# Fitting a helical minibinder to an acidic surface

How does a small protein grip a surface rich in carboxylates? Charged groups are comfortable in water, so a binder that covers them must offer partners in exchange, while also fitting the nonpolar atoms between them. Our site, on an Rrf2 family transcriptional regulator, poses this problem across a stretch of helices and loops. Every structure and binding effect described here is computed, with none measured.

Target sequence: MAHILRISEAASIAMHALILLAENMKEPVSNSRIAEAFSISANHSSKVMQRLLKSGYVNAVRGPGGGYTLAVDPATVTLLDVYITIDGKPSTSGCLFGEEKHCSLPVCLFGRLTYEADGLIEKHLGSVTLADYMDEDIALTK

Starting binder: MPNIEGLTIEELEAYFEEWSRASFRERLQLKRQGASKAELRAHIAAAREIRVRFMDEYMRLRAQQ

Here is the predicted structure of the unmutated complex.
Amino acid sequence: MAHILRISEAASIAMHALILLAENMKEPVSNSRIAEAFSISANHSSKVMQRLLKSGYVNAVRGPGGGYTLAVDPATVTLLDVYITIDGKPSTSGCLFGEEKHCSLPVCLFGRLTYEADGLIEKHLGSVTLADYMDEDIALTK
Amino acid sequence: MPNIEGLTIEELEAYFEEWSRASFRERLQLKRQGASKAELRAHIAAAREIRVRFMDEYMRLRAQQ
């Protein structure tokens, strides 16, 4: 199934996992708990967590009671930072074919829709920090 | 709302970081003083509105270059 919102599954997993870690900063959170909390496969969560480890967002803790801890300041890290790390920088052109110079049409079929939609997504993700979910009972419904 | 007009992208990013840390410290202070969950959510919502303004300016500056 394709969603209209263009955030990859990997980026979504990364955002959710980092928020969970920000809520649970006192102890490591295992990969299995991350996978269970968001009803995703252990393989998918593990691959995303390895990317976050390599990118410096998390630390790995070995042994019993181990897992991942947050390695970044949740007050300053936005969901946009995470999105860019996983999916790359958003396009600034708005053209679904990439470079706008090669479209044969005199007016874009979508008008400014793709540009405006990308802007709304970027604005929202840049306005939310990991810390916004700390101290939130809503995120603790499980 | 701080006045962020006239900043470069780098200055805006630095100001955003400093402001975000200060905003979080204020939230922790409110929690220590016994603020209700509704008051904490209102603080978070107000901070997000300010971050939207930072994003508006950031995106405007990036579009210039």

The binder has 65 residues, so every higher residue number below belongs to the target. Binder helix 1 sets F24 against target A75, A131 and M134, while R21 and K31 pair with target D73 and D135. On helix 2, R51 pairs with target D132, and M55 and M59 lie across target E122 and K123. Each variant adds swaps to the running best, initially this starting design, and is compared with it.

## The acidic stretch and the alanine patch

Variant 1 combines K31Y, K37Q, R48L and R51T, and predicted affinity decreases sharply. Beforehand, K31 and R51 form salt bridges with target D135 and D132, while K37 and R48 rest against D137 and D132. The variant cannot be placed reliably on the target. Removing so much positive charge opposite aspartates is a plausible cause, though no single swap can be blamed.

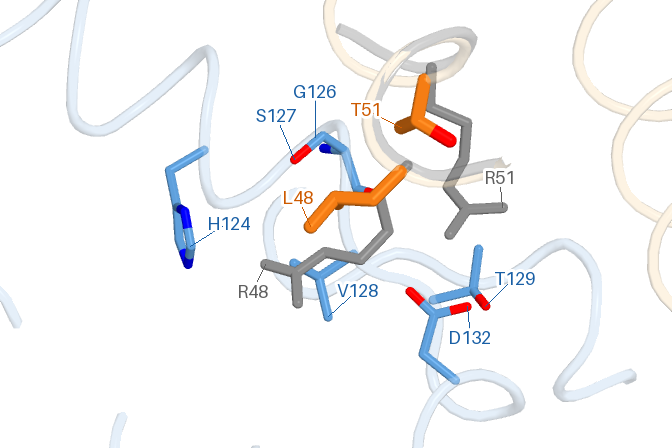
R48L and R51T are overlaid on the earlier pose near target S127, T129 and D132, with old side chains gray, new ones orange and target residues blue. Only one of the repeated predictions is pictured each time, with dashes for its possible hydrogen bonds; the description keeps to bonds found in a majority of the models.

Variant 2, with S20E and F24M, ranks far worse. S20 originally only grazes target A75 and T76, beside the patch covered by F24. The new binding position is uncertain. Flexible methionine may be a poor substitute for a flat ring, or glutamate may crowd the patch's edge.

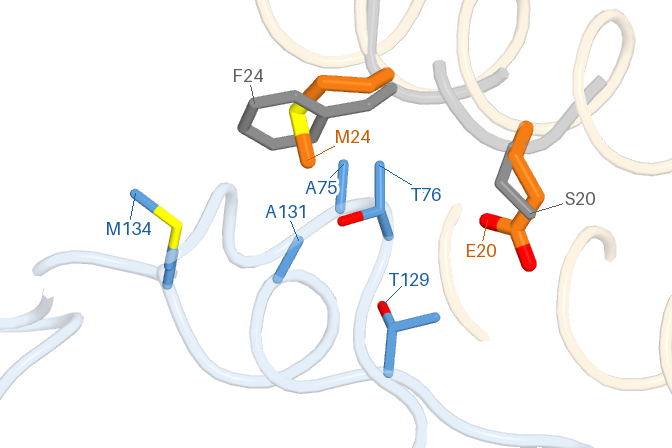
F24M and S20E are shown with target A75, T76, A131 and M134.

Variant 3 carries E17P, F24A, R41K and M59L, and its predicted affinity is much lower. A24 merely brushes the target, P17 loses target T76, and L59 keeps E122 and K123 but misses G119. The binder shifts, losing the contacts of F16 and R21. New interactions, including a salt bridge from K41 to target D137, apparently cannot compensate. Proline may also distort helix 1, since it lacks a backbone hydrogen-bond donor.

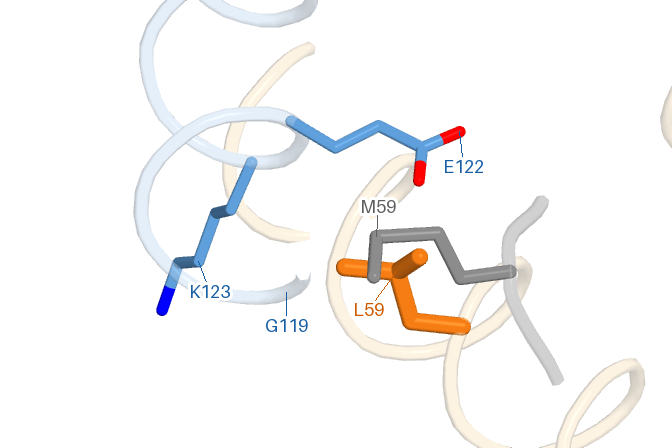
M59L is shown beside target G119, E122 and K123.

With I44V and R62I, variant 4 ranks far worse. In the running best, I44 lies against target D132 and R62 forms a salt bridge with target E122. No dependable pose emerges after the swaps. Isoleucine cannot pair with a carboxylate, which offers one possible explanation.

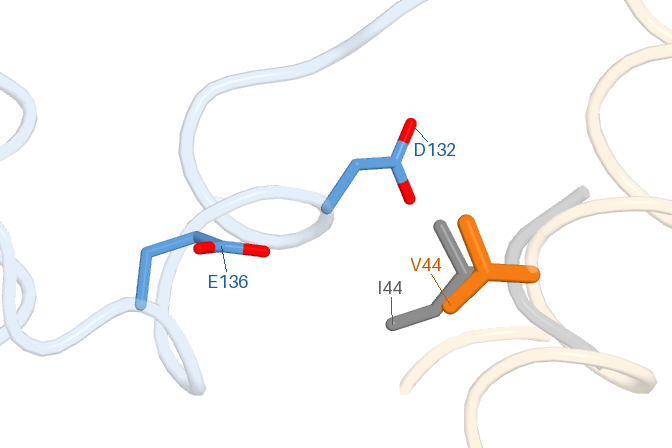
I44V appears with target D132 and E136.

Variant 5 introduces F24Y and M55F, and predicted affinity decreases. Y24 retains target A75 and A131 but loses M134, while F55 retains E122 and K123 but loses G126. Binder M59 also loses target G119 and K123, although K37 and R41 gain contacts elsewhere. Both replacements are larger, yet each touches less of its patch, suggesting that shape matters more than bulk.

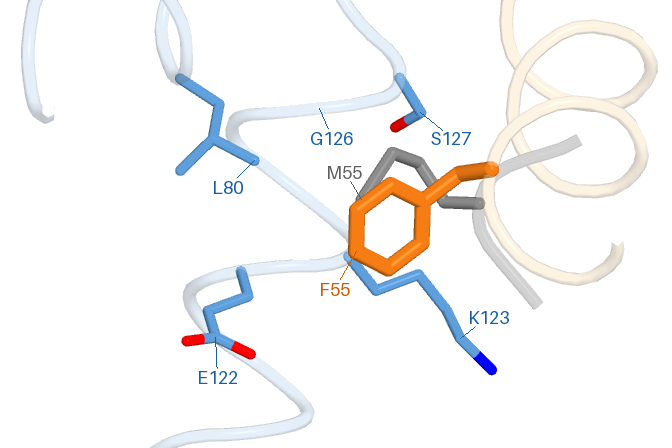
M55F is drawn among target L80, E122, K123 and G126.

Predicted affinity is much lower for variant 6, which pairs F24H with R48L. The old side chains meet the target's alanine patch and D132, respectively, and the new contacts cannot be assigned with confidence. Histidine offers a smaller, more polar ring to a nonpolar surface, while leucine removes a charge near an aspartate. Either could contribute.

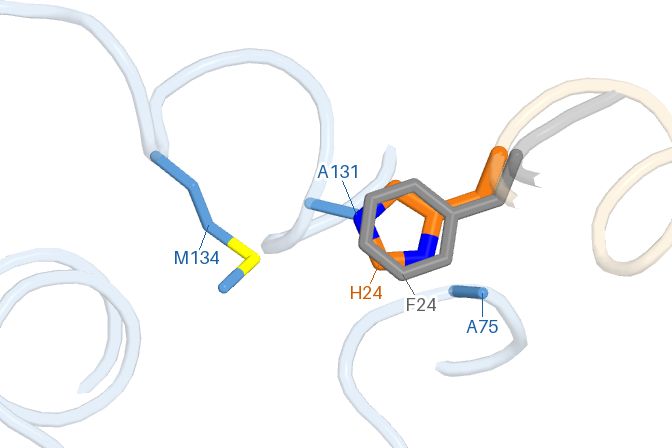
F24H is shown against target A75, A131 and M134.

Variant 7 changes the same positions through F24R and R48Y, and it ranks far worse. Again there is no trustworthy pose. Target A75, A131 and M134 offer no negative charge to balance an arginine, so burying one there is probably costly. Tyrosine's separate effect near target D132 is unknown.

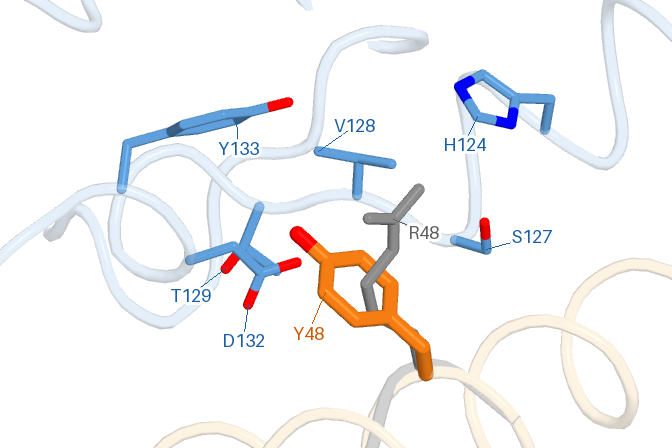
R48Y is overlaid on the earlier pose near target V128, D132 and Y133.

## The threonine edge and the target's backbone

Variant 8 makes the swaps E17R and L28Q, and predicted affinity increases. R17 rests on target T76 just as E17 does, and Q28 gives up leucine's faint contact with target D135. These contacts do not explain the gain, although replacing a negative charge with a positive one may suit the acidic surroundings. Both swaps enter the running best.

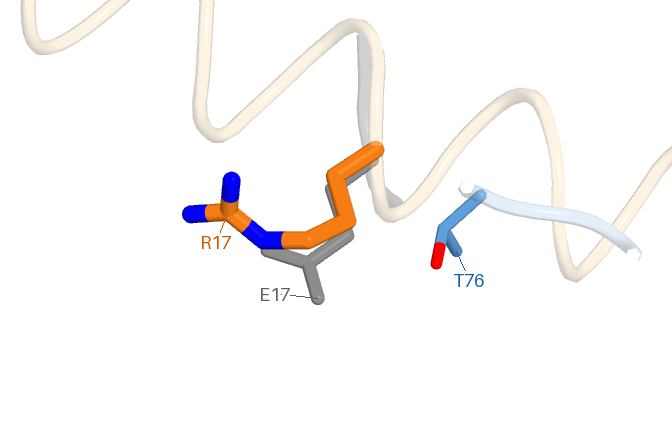
E17R is shown next to target T76.

Variant 9, carrying F16E and L40V, ranks worse. F16 lies against target T78, whereas E16 finds no lasting partner, and V40 gains only a glancing contact with D135. Elsewhere, binder R27 loses its hydrogen bond to target A131, R51 its salt bridge to D132, and M59 its contact with K123. The original side chains may help seat both helices.

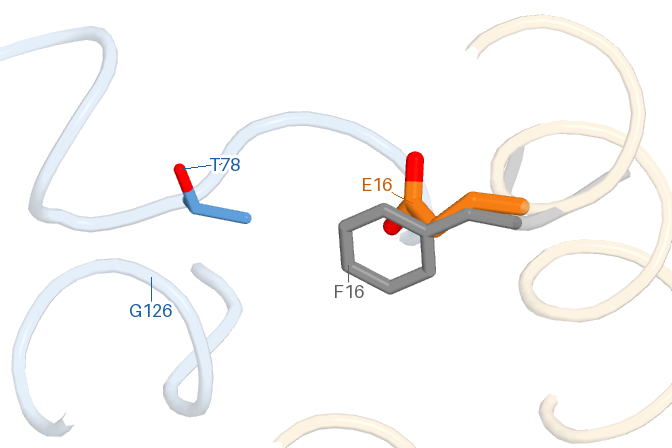
F16E appears with target T78 and G126.

R41H and R51Y give variant 10 a much lower predicted affinity. R41 only skims target I138 in the running best, but R51 hydrogen-bonds to the S127 backbone, lies along S127 and T129, and pairs with D132. The variant's placement is unresolved. Losing R51 is the likelier cause, because tyrosine cannot reproduce arginine's combination of reach, charge and hydrogen bonding.

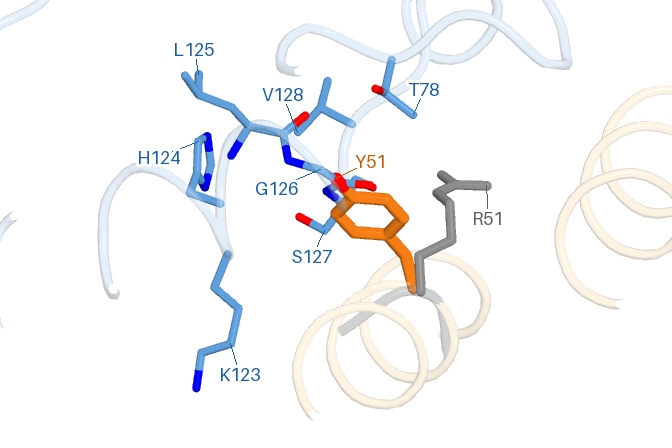
R51Y is overlaid on the earlier pose beside target G126, S127 and V128.

Variant 11 combines R27V with Q28N and ranks far worse. R27 donates a hydrogen bond to the backbone of target A131, while Q28 has no regular partner. No convincing pose is found for the variant. Valine's side chain cannot make that bond, and both new residues favor helices less than those they replace, so helix 1 itself may suffer.

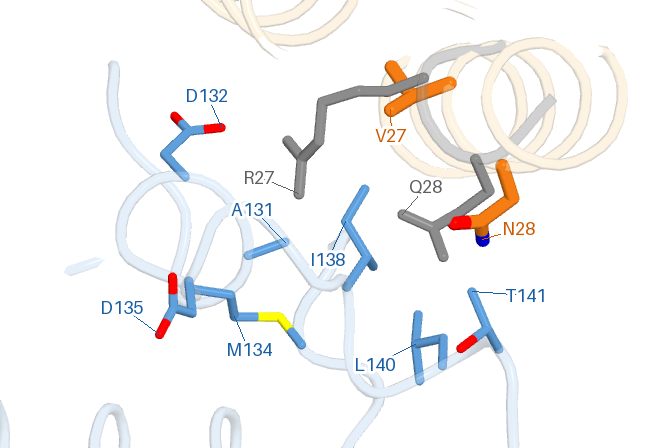
R27V and Q28N are drawn near target A131, D132 and D135.

## Along helix 2 and the neighboring patch

Variant 12 brings together I44V and R48V, and its predicted affinity is higher. V44 preserves the contact with target D132. By this stage R48 touches target V128, pairs with D132 and hydrogen-bonds to Y133, whereas V48 keeps only V128. Lost contacts hardly explain a gain, but a compact nonpolar group may cost less to bury than a flexible, charged one. Both valines carry forward. Finding I44V tolerated here also points toward R62I as the trouble in variant 4.

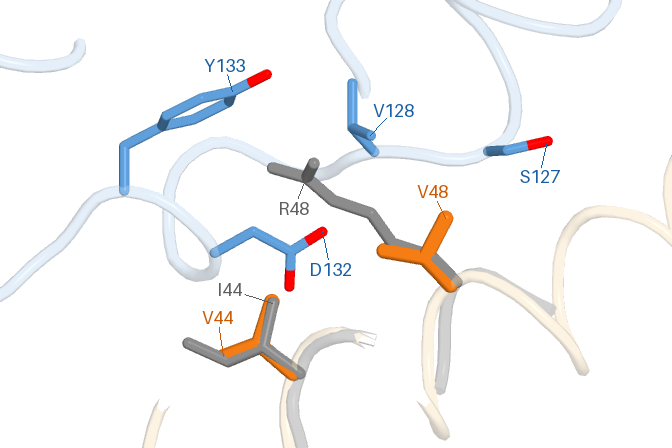
R48V and I44V are shown with target V128, D132 and Y133.

In variant 13, M55Y and Y58V decrease predicted affinity. Y55 keeps methionine's partners, adds target L80 and hydrogen-bonds to E122, while V58 loses a marginal contact with E122. Binder M59, however, loses target G119 and K123, just as in variant 5. A ring at position 55 may therefore displace its neighbor, although neither variant tests this alone.

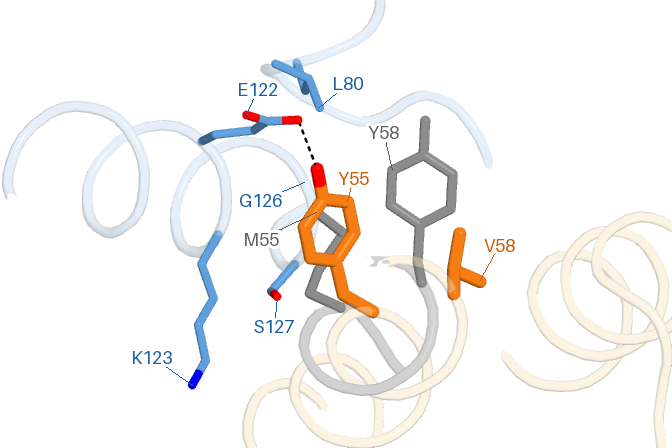
M55Y and Y58V appear beside target L80, E122, K123 and G126.

Variant 14, with V48G and M59L, ranks far worse. G48 loses target V128 and only brushes S127, while L59 touches E122 in place of G119 and K123. Glycine tends to destabilize helices, and branched leucine may be unable to follow methionine toward the space beside target G119.

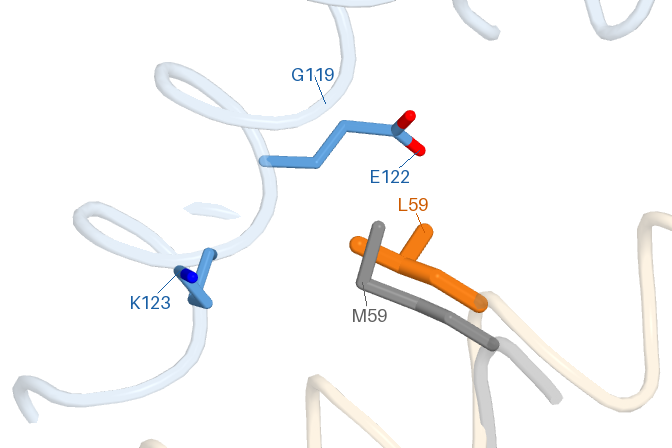
M59L is drawn with target G119, E122 and K123.

Variant 15 contains F24L and R41E, and predicted affinity decreases steeply. L24 reaches target A75 and A131 but not M134. R41, which now forms a salt bridge with target E136, gives way to a glutamate with no stable contact. Incomplete coverage of the patch and repulsion from the acidic loop are both plausible costs.

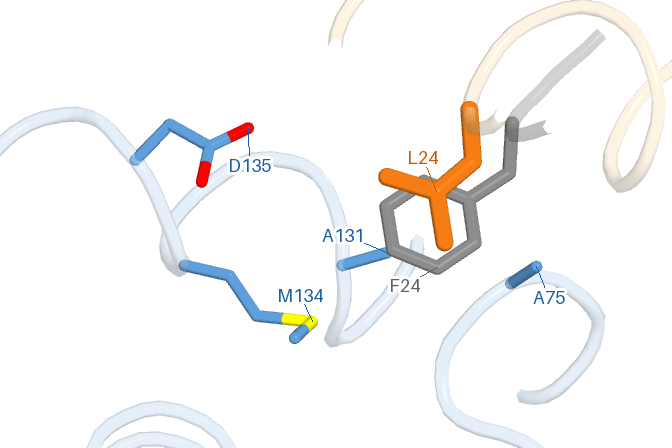
F24L is shown facing target A75, A131 and M134.

Predicted affinity is lower in variant 16, which carries V44R and R62K. R44 still lies against target D132 without gaining a salt bridge, and K62 maintains the pairing with E122. The contacts leave this result unexplained, but added positive charge evidently does not guarantee a better prediction.

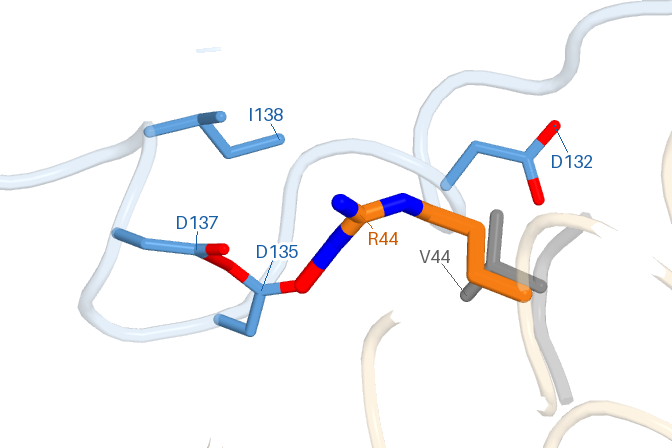
V44R appears near target D132, D135 and D137.

Variant 17 combines E5T, E13M, K37R and V52A, and it ranks better. Positions 5 and 13 make no persistent target contact before or after. R37 hydrogen-bonds to the backbone of target D135, whereas K37 has no partner in the running best. A52 trades valine's contact with target K123 for a backbone hydrogen bond to S127. Binder S20, L40 and D56 also gain contacts with target A75, D135 and K123, respectively. Closer seating and reduced negative charge may both help, and all four swaps are kept.

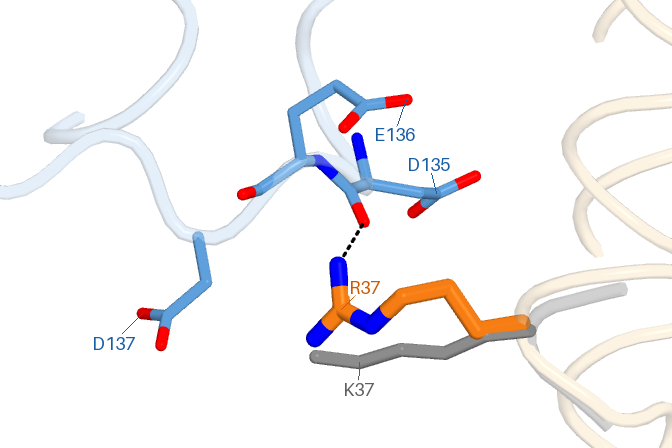
K37R is shown beside target D135, E136 and D137.

## The whole interface

Variant 17 is the overall best, ranking far better than the start with a confidently predicted interface. It carries E5T, E13M, E17R, L28Q, K37R, I44V, R48V and V52A.

Final binder: MPNITGLTIEELMAYFREWSRASFRERQQLKRQGASRAELRAHVAAAVEIRARFMDEYMRLRAQQ

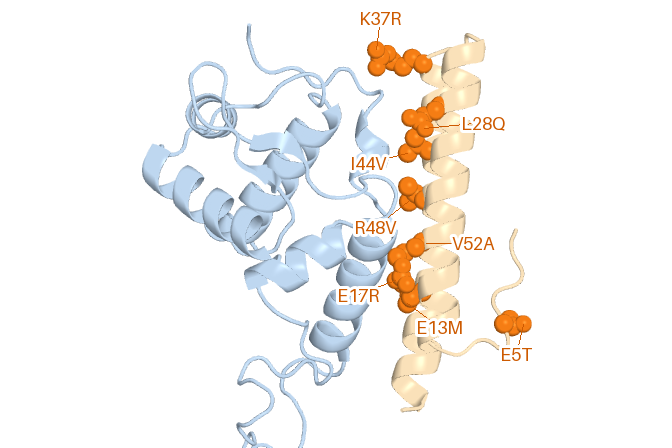
The final complex shows the target in pale blue and the binder in pale orange, with side chains that differ from the start as orange spheres.

Because the swaps come in groups, preferences at individual positions remain inferences. For packing, the predictions favor phenylalanine at binder position 24 over target A75, A131 and M134, and another at 16 against T78. They favor flexible methionines at 55 and 59 along the target helix from G119 to G126, with compact side chains at 44, 48 and 52.

For polar contacts, they favor well-placed positive groups: binder R21 opposite target D73, R27 and R51 at D132, K31 at D135, R41 at E136 and R62 at E122. Binder R27, R37 and R51 also hydrogen-bond to the target backbone, while D56 complements target K123.

The predictions disfavor variants that replace F24, put rings at 55 or leucine at 59, introduce proline or glycine into the helices, or add glutamate facing the target. Above all, they favor preserving the nonpolar fit together with the basic side chains that meet the target's carboxylates and backbone.